The target is lipoprotein LpqN: MSADDLGEPHDPAAFRSASEWDSTSVPPTGLEVLVPDGWAVHADPQAPAILTMLSPAAEREGDFRPSIVVTVEQPVEQQRDIAEYTRTMVAGLRANLTDAHVIAIDPLWVGGFEGRRVITGYREGMHTLVAQQYWALDDAGIATSMTGTSSVEQYLWAADVFAHAAAGLSVASRLATPAGDPA

The starting binder is a nanobody, numbered sequentially along its chain: QVQLVESGGGLVQAGGSLRLSCAASGSISSIYSMGWYRQAPGKERELVAAIDKDGTTFYADSVKGRFTISRDNAKNTVYLQMNSLKPEDTAVYYCNFLMPLESGGLVSFRDYWGKGTPVTVSS

In silico complex, binder last:
Amino acid sequence: MSADDLGEPHDPAAFRSASEWDSTSVPPTGLEVLVPDGWAVHADPQAPAILTMLSPAAEREGDFRPSIVVTVEQPVEQQRDIAEYTRTMVAGLRANLTDAHVIAIDPLWVGGFEGRRVITGYREGMHTLVAQQYWALDDAGIATSMTGTSSVEQYLWAADVFAHAAAGLSVASRLATPAGDPA
Amino acid sequence: QVQLVESGGGLVQAGGSLRLSCAASGSISSIYSMGWYRQAPGKERELVAAIDKDGTTFYADSVKGRFTISRDNAKNTVYLQMNSLKPEDTAVYYCNFLMPLESGGLVSFRDYWGKGTPVTVSS
Repeated sequence: MSADDLGEPHDPAAFRSASEWDSTSVPPTGLEVLVPDGWAVHADPQAPAILTMLSPAAEREGDFRPSIVVTVEQPVEQQRDIAEYTRTMVAGLRANLTDAHVIAIDPLWVGGFEGRRVITGYREGMHTLVAQQYWALDDAGIATSMTGTSSVEQYLWAADVFAHAAAGLSVASRLATPAGDPA
Repeated sequence: QVQLVESGGGLVQAGGSLRLSCAASGSISSIYSMGWYRQAPGKERELVAAIDKDGTTFYADSVKGRFTISRDNAKNTVYLQMNSLKPEDTAVYYCNFLMPLESGGLVSFRDYWGKGTPVTVSS
């Protein structure tokens, strides 16, 4: 747990955004997520990246465009252990991203399942980016992850947007199984 | 490097029509969406119309029913048919291509912008 700023214990901006946003779903997957105001939504239930939400296009040439991508996958080994899944995924981030620095790994509930928030800094071309990921495993071992990406310059405001979107996230297992029967 | 080139702008009387075109060249791997934005003097750039890879379209309320966006995937080209033009449509029109970039299993998105084509609608 990071140190608080030692100021006011409540930050009104940090609390109010999620309750004011609409949700979207990706049938038949059953995924639900809160949509930041003004962001465009693209759904593709048959792709691994089943949902993409895009901030408005930047007014200035060269500014980064923050995004949120939700992915669903069956891990190669059926994982029920979120800590082991997280170690595997973090190792992949370190191995495959340029100048990757894992800043934080925090346990939390994601869509009603034990999950993690993972924050990673990395470089892509001329951008220094931050990925704030939220992932969990469902009862069937299906992994859902929501990845918010911003530039480091945008992260002060983008982190709250990503956190509030994640607060409304459902986990994909209810999306893929008959247990979510149509009745 | 990706380069976008707009054409089709110009001067037209109110009630007239113009057709804008924008073609992409260079290292094109995939295109997530194509769109048109406009910027009138002293105003912020605003989205006019967009079309995704599946053909789903979006239009600003101010242009619905008058403007039609389309794309030709084989030519990496987007078009904007602008009918029933009004003086309020006067602006520089910019095309925008949004392309995904995958890095280390993470996906980000990059905007590419054309240089703009002026449209003037006289009353």

Every structure and binding effect described here is a computed prediction, not a measurement.

Q: The first design is S108K/R110S/D111W, in the binder's CDR3 loop. S108 rests on target F64 and hydrogen-bonds to target E124, R110 grazes target H127, and D111 forms a salt bridge with target R65. Which way does affinity move?

A: Downward; predicted affinity drops sharply, and the starting binder remains our reference for comparison. No reliable binding pose emerges. Losing the charge pair with target R65 is a plausible cause, though any of the changes could contribute.

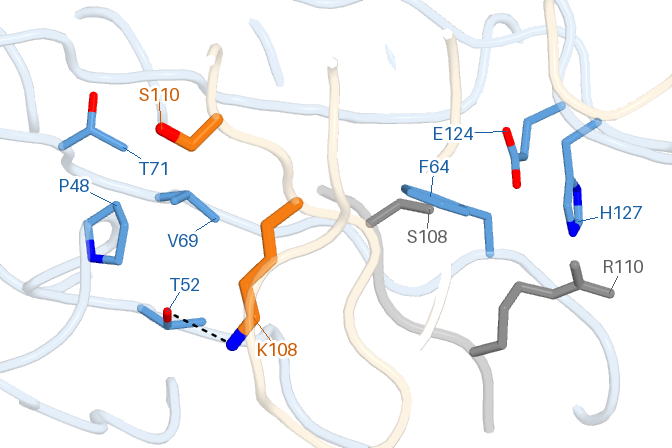
S108K and R110S near target F64, E124 and H127, with old side chains gray, new ones orange and target residues blue. Only one of the repeated predictions is pictured each time, with dashes for its possible hydrogen bonds; a bond that most other predictions lack is treated as absent in the text.

Q: Binder D52, in CDR2, only brushes target H42, while V107 lightly touches target S67, V69 and T149. Give me a call on D52Y/V107L: keep, cut or indifferent?

A: Keep; predicted binding improves, and this becomes the reference. Y52 packs against target H42, which also gains hydrogen bonds from binder Y32 and D54. L107 reaches target A49, but its contacts stay light. The tighter grouping around the histidine may explain the gain, although neither change is tested alone.

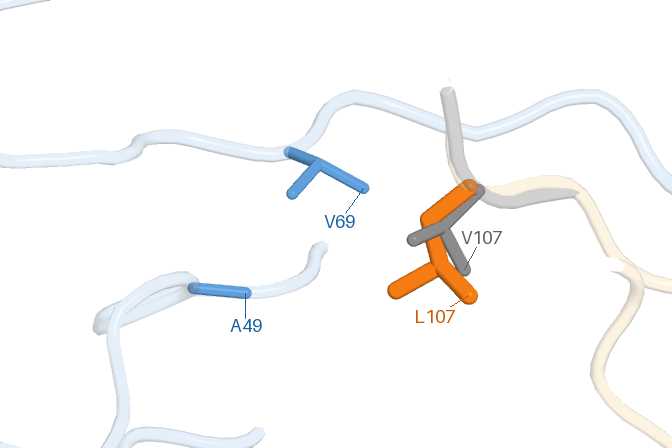
V107L beside target A49 and V69.

Q: Binder R110 skims target F64 and H127, and D111 lies against target R65 in a salt bridge. Does R110K/D111Y hurt binding?

A: Yes, predicted binding suffers badly, so the reference stands. The complex cannot be modelled with confidence. Lysine preserves a positive charge whereas tyrosine removes a negative one, making the lost salt bridge the likelier cause.

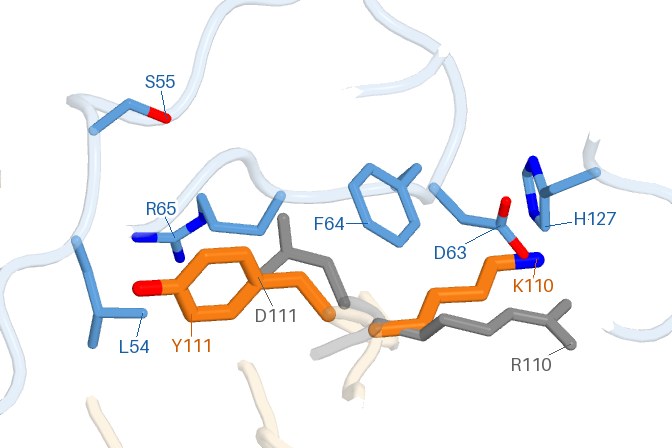
R110K/D111Y laid onto the reference pose, near target F64, R65 and H127.

Q: Binder D54 hydrogen-bonds to target H42 and sits near the like charge of target D44. F109 covers target T52, L54, S67 and V69. In which direction does D54R/F109I shift affinity?

A: Steeply downward in the prediction, and we drop both changes. No dependable pose is found. Arginine might be expected to relieve the repulsion, but giving up the aspartate's hydrogen bond or the broad phenyl ring may cost more.

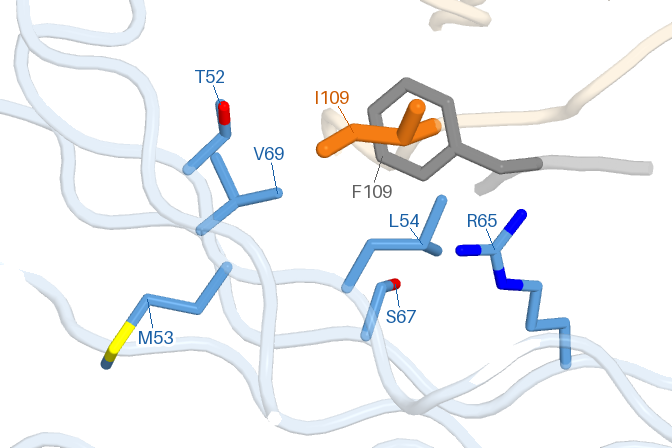
F109I among target T52, L54, S67 and V69.

Q: Binder Y52 leans on target H42, and L107 grazes target A49, S67, V69 and T149. Is Y52S/L107V one to keep, cut or shrug at?

A: Cut; computed binding is far worse, with no trustworthy pose. The starting binder has a modelled interface with V107, so suspicion falls on S52, probably too small to cover the target histidine.

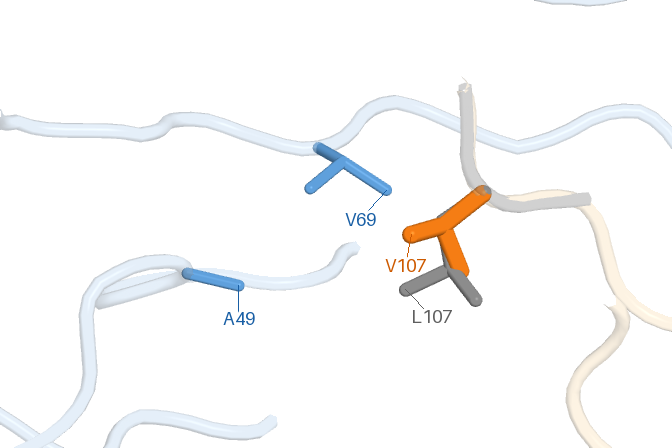
L107V next to target A49 and V69.

Q: Binder T56 brushes target H42, S108 sits against target F64, and D111 pairs with target R65. Does T56I/S108E/D111E harm binding?

A: Yes, severely by prediction, and the reference holds. Without a credible pose we can only infer why: E108 may be repelled by nearby target E124, and E111 may be too long for its site.

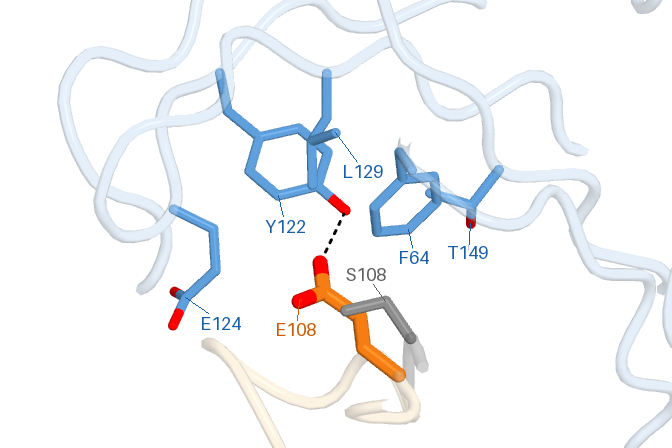
S108E near target F64, Y122 and E124.

Q: In CDR1, binder Y32 both packs against and hydrogen-bonds to target H42 and T52. P100, in CDR3, has no lasting target contact. Where does Y32F/P100E send affinity?

A: Upward; predicted affinity rises, giving a new reference. F32 loses those hydrogen bonds but extends its packing to target L54, while E100 makes no steady contact. Binder R110 now rests on target D63, although target R65 loses its hydrogen bond to binder Y37 and its packing with binder D111. A nonpolar ring may suit the patch beside the target leucine, but an indirect effect of P100E is also possible.

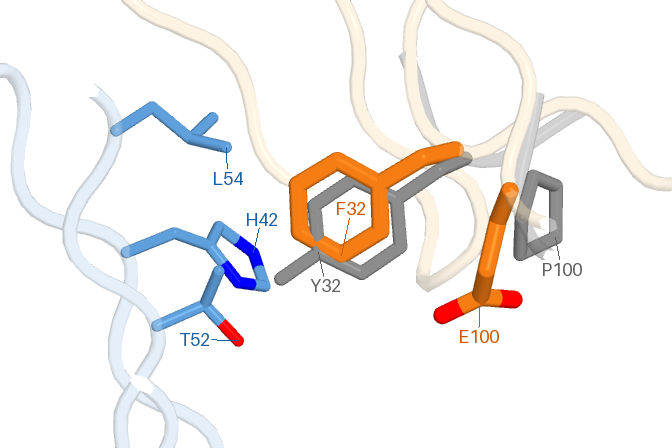
Y32F/P100E, with target H42, T52 and L54.

Q: Binder L106 nestles against target L93, L97 and Y122. F109 spans target T52, L54, S67 and V69 and shares a backbone hydrogen bond with target R65. R110 touches target G62, D63 and F64. What is your call on L106I/F109I/R110K?

A: Cut; modelled binding is much weaker. I106 keeps its neighbors and adds target A131, but I109 retains only target T52 and L54, and K110 merely grazes target H127. Binder D54 also loses its hydrogen bond. The thinner contacts at 109 and 110 probably outweigh the gains.

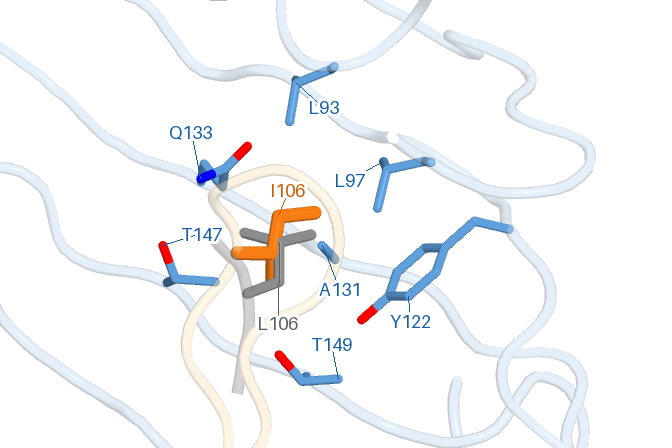
L106I among target L93, L97, Y122 and A131.

Q: Binder Y52 covers target H42, and Y112 lies along target E61 and G62. Does Y52S/Y112N hurt?

A: Yes, the predicted loss is large, and we keep neither change. No convincing pose remains. Both changes trade an aromatic ring for a small polar group, which likely strips packing from separate parts of the interface.

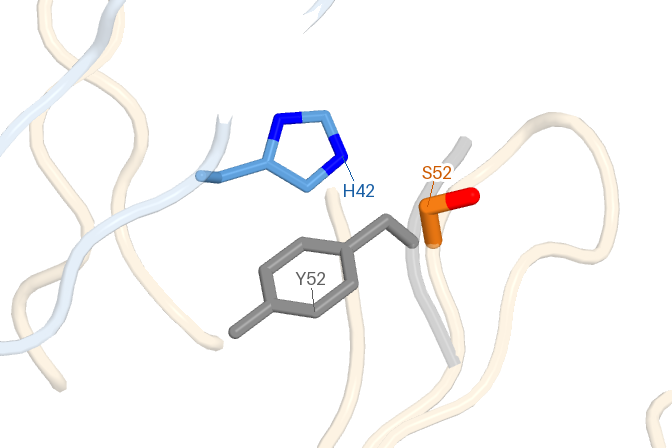
Y52S laid onto the reference pose beside target H42.

Q: Consider three binder leucines: L98 on target L54 and R65, L101 on target E124, and L106 on target L93, L97 and Y122. Which way does L98E/L101R/L106H push affinity?

A: Downward; expected affinity falls a long way, leaving the reference in place. Yet E98 gains a salt bridge with target R65, R101 still touches target E124, and binder R110 pairs with that same glutamate. H106 hydrogen-bonds to target Q133 but leaves target Y122. The new polar bonds probably fail to repay the cost of taking polar groups out of water and placing them against hydrophobic surface.

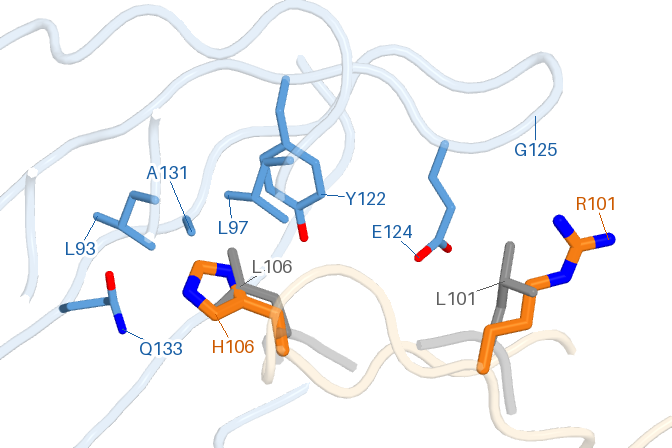
L106H and L101R near target L93, L97, Y122, E124 and Q133.

Q: Binder L107 now packs against target V69, while R110 hydrogen-bonds to the backbone of target G62 and rests on target D63 and F64. Keep, cut or indifferent for L107F/R110F?

A: Indifferent; predicted binding is about level, so the reference stays. F107 packs against target A49 and V69, and F110 against target F64, E124 and H127. The added packing may just offset the hydrogen bonds lost from binder R110, D54 and S108.

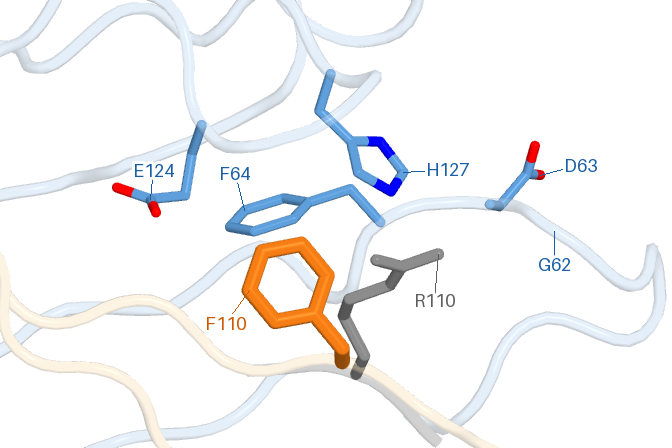
R110F with target G62, D63, F64, E124 and H127.

Q: Binder F32 sits on target H42, T52 and L54, and Y112 on target E61 and G62. D111 touches target A57 and A58, pairs with target R65, and makes backbone hydrogen bonds with target G62 and D63. Does F32Q/D111E/Y112T damage binding?

A: Yes, computed binding is far poorer, and we set the design aside. Q32 hardly reaches the target, and T112 has no steady contact. E111 keeps the salt bridge but loses the backbone bonds to target G62 and D63, and binder F109 loses its own to target R65. Preserving the charge apparently cannot make up for lost rings and backbone pairing.

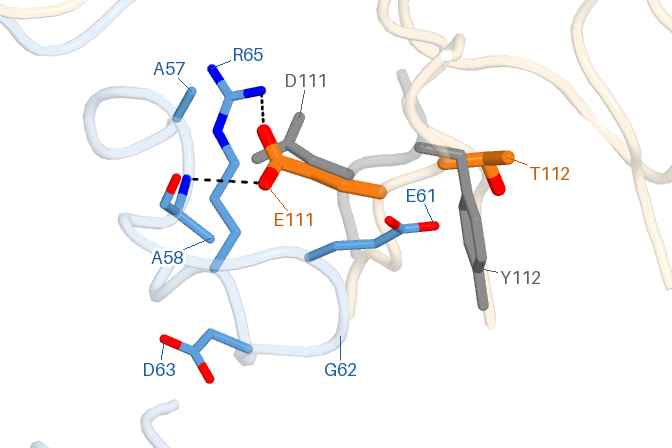
D111E and Y112T beside target A57, E61, G62, D63 and R65.

Q: Binder T56 just reaches target H42, F58 has no stable target contact, and S108 touches target F64 and hydrogen-bonds to target E124. In which direction does T56V/F58K/S108A move affinity?

A: Upward; affinity is predicted to rise, and this becomes the reference. V56 packs against target H42, K58 hydrogen-bonds to the backbone of target V41, and A108 stays on target F64 without the serine's hydrogen bond. The new CDR2 contacts may supply the gain, but no single change can be credited.

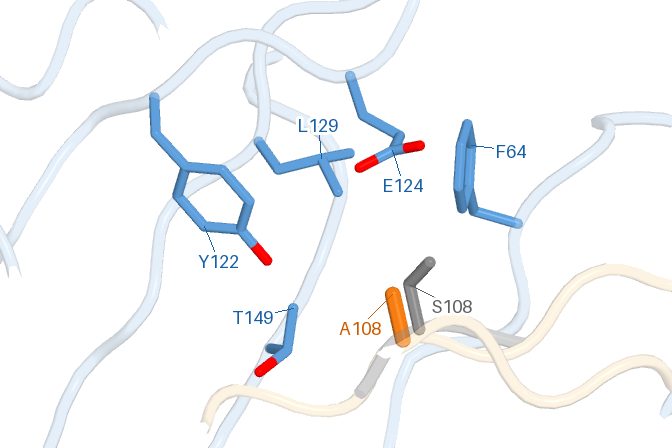
S108A beside target F64, Y122 and E124.

Q: Binder V56 contacts target H42, A108 contacts target F64, and F109 lies across target T52, L54, S67 and V69. How would you call V56S/A108I/F109D?

A: Cut; predicted binding worsens greatly, and no reliable pose is found. Aspartate at 109 would put a charge on a largely nonpolar patch, a likely penalty. Crowding at 108 or lost packing at 56 could add to it.

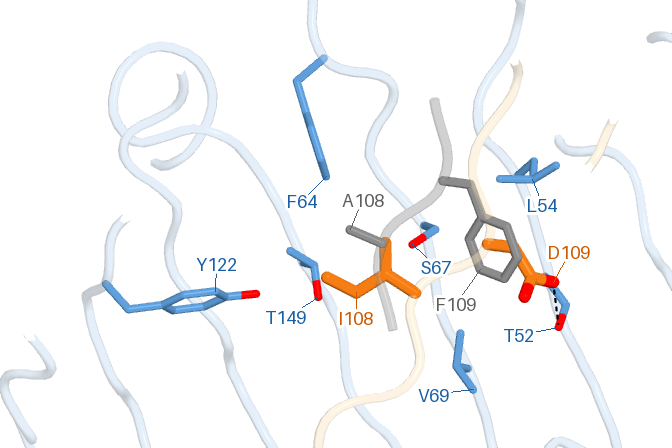
F109D and A108I near target T52, L54, F64 and V69.

Q: Neither binder I28, in CDR1, nor E102, in CDR3, touches the target steadily. Does I28V/E102S hurt binding?

A: No, predicted binding is essentially unchanged, and the reference is retained. Binder L101 picks up contact with target F64, but the new side chains stay off the interface, which probably explains why they matter so little.

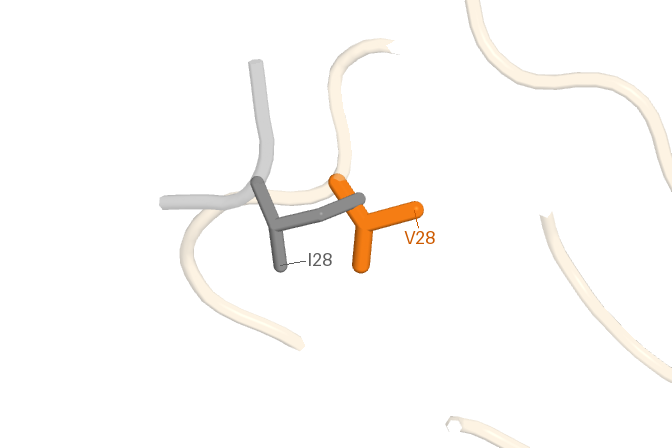
I28V, with no target residue close enough to be drawn.

The best design overall carries Y32F/D52Y/T56V/F58K/P100E/V107L/S108A. It is predicted to bind far better than the starting nanobody, with a confidently modelled interface.

Its sequence is: QVQLVESGGGLVQAGGSLRLSCAASGSISSIFSMGWYRQAPGKERELVAAIYKDGVTKYADSVKGRFTISRDNAKNTVYLQMNSLKPEDTAVYYCNFLMELESGGLLAFRDYWGKGTPVTVSS

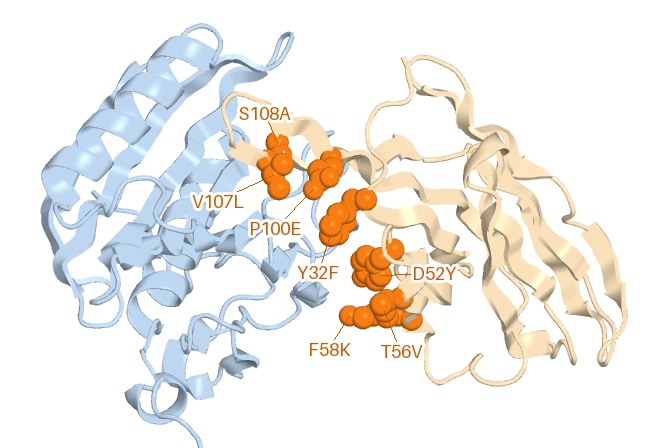
The final complex, with the target pale blue, the binder pale orange and side chains that differ from the start as orange spheres.

So what does LpqN want from a binder? The predictions favor aromatic and nonpolar packing: binder F109 across target T52, L54, S67 and V69, L106 against target L93, L97 and Y122, and L98 beside target L54 and R65. Around target H42 they favor rings at binder positions 32 and 52, valine at 56 and a hydrogen bond from D54, with K58 reaching the neighboring target backbone. Along the target loop from D63 to R65, they favor a small residue at binder 108 and aspartate at 111, which combines a salt bridge with backbone pairing. Binder positions 107 and 110 tolerate phenylalanine when changed together, and 28 and 102 appear permissive.

Since the changes come in groups, the cautions are inferences. The predictions argue against removing the ring at binder 32, 52, 109 or 112, putting bulk or charge at 108, replacing D111 even with glutamate, and trading packed leucines for polar residues, even ones that make new bonds.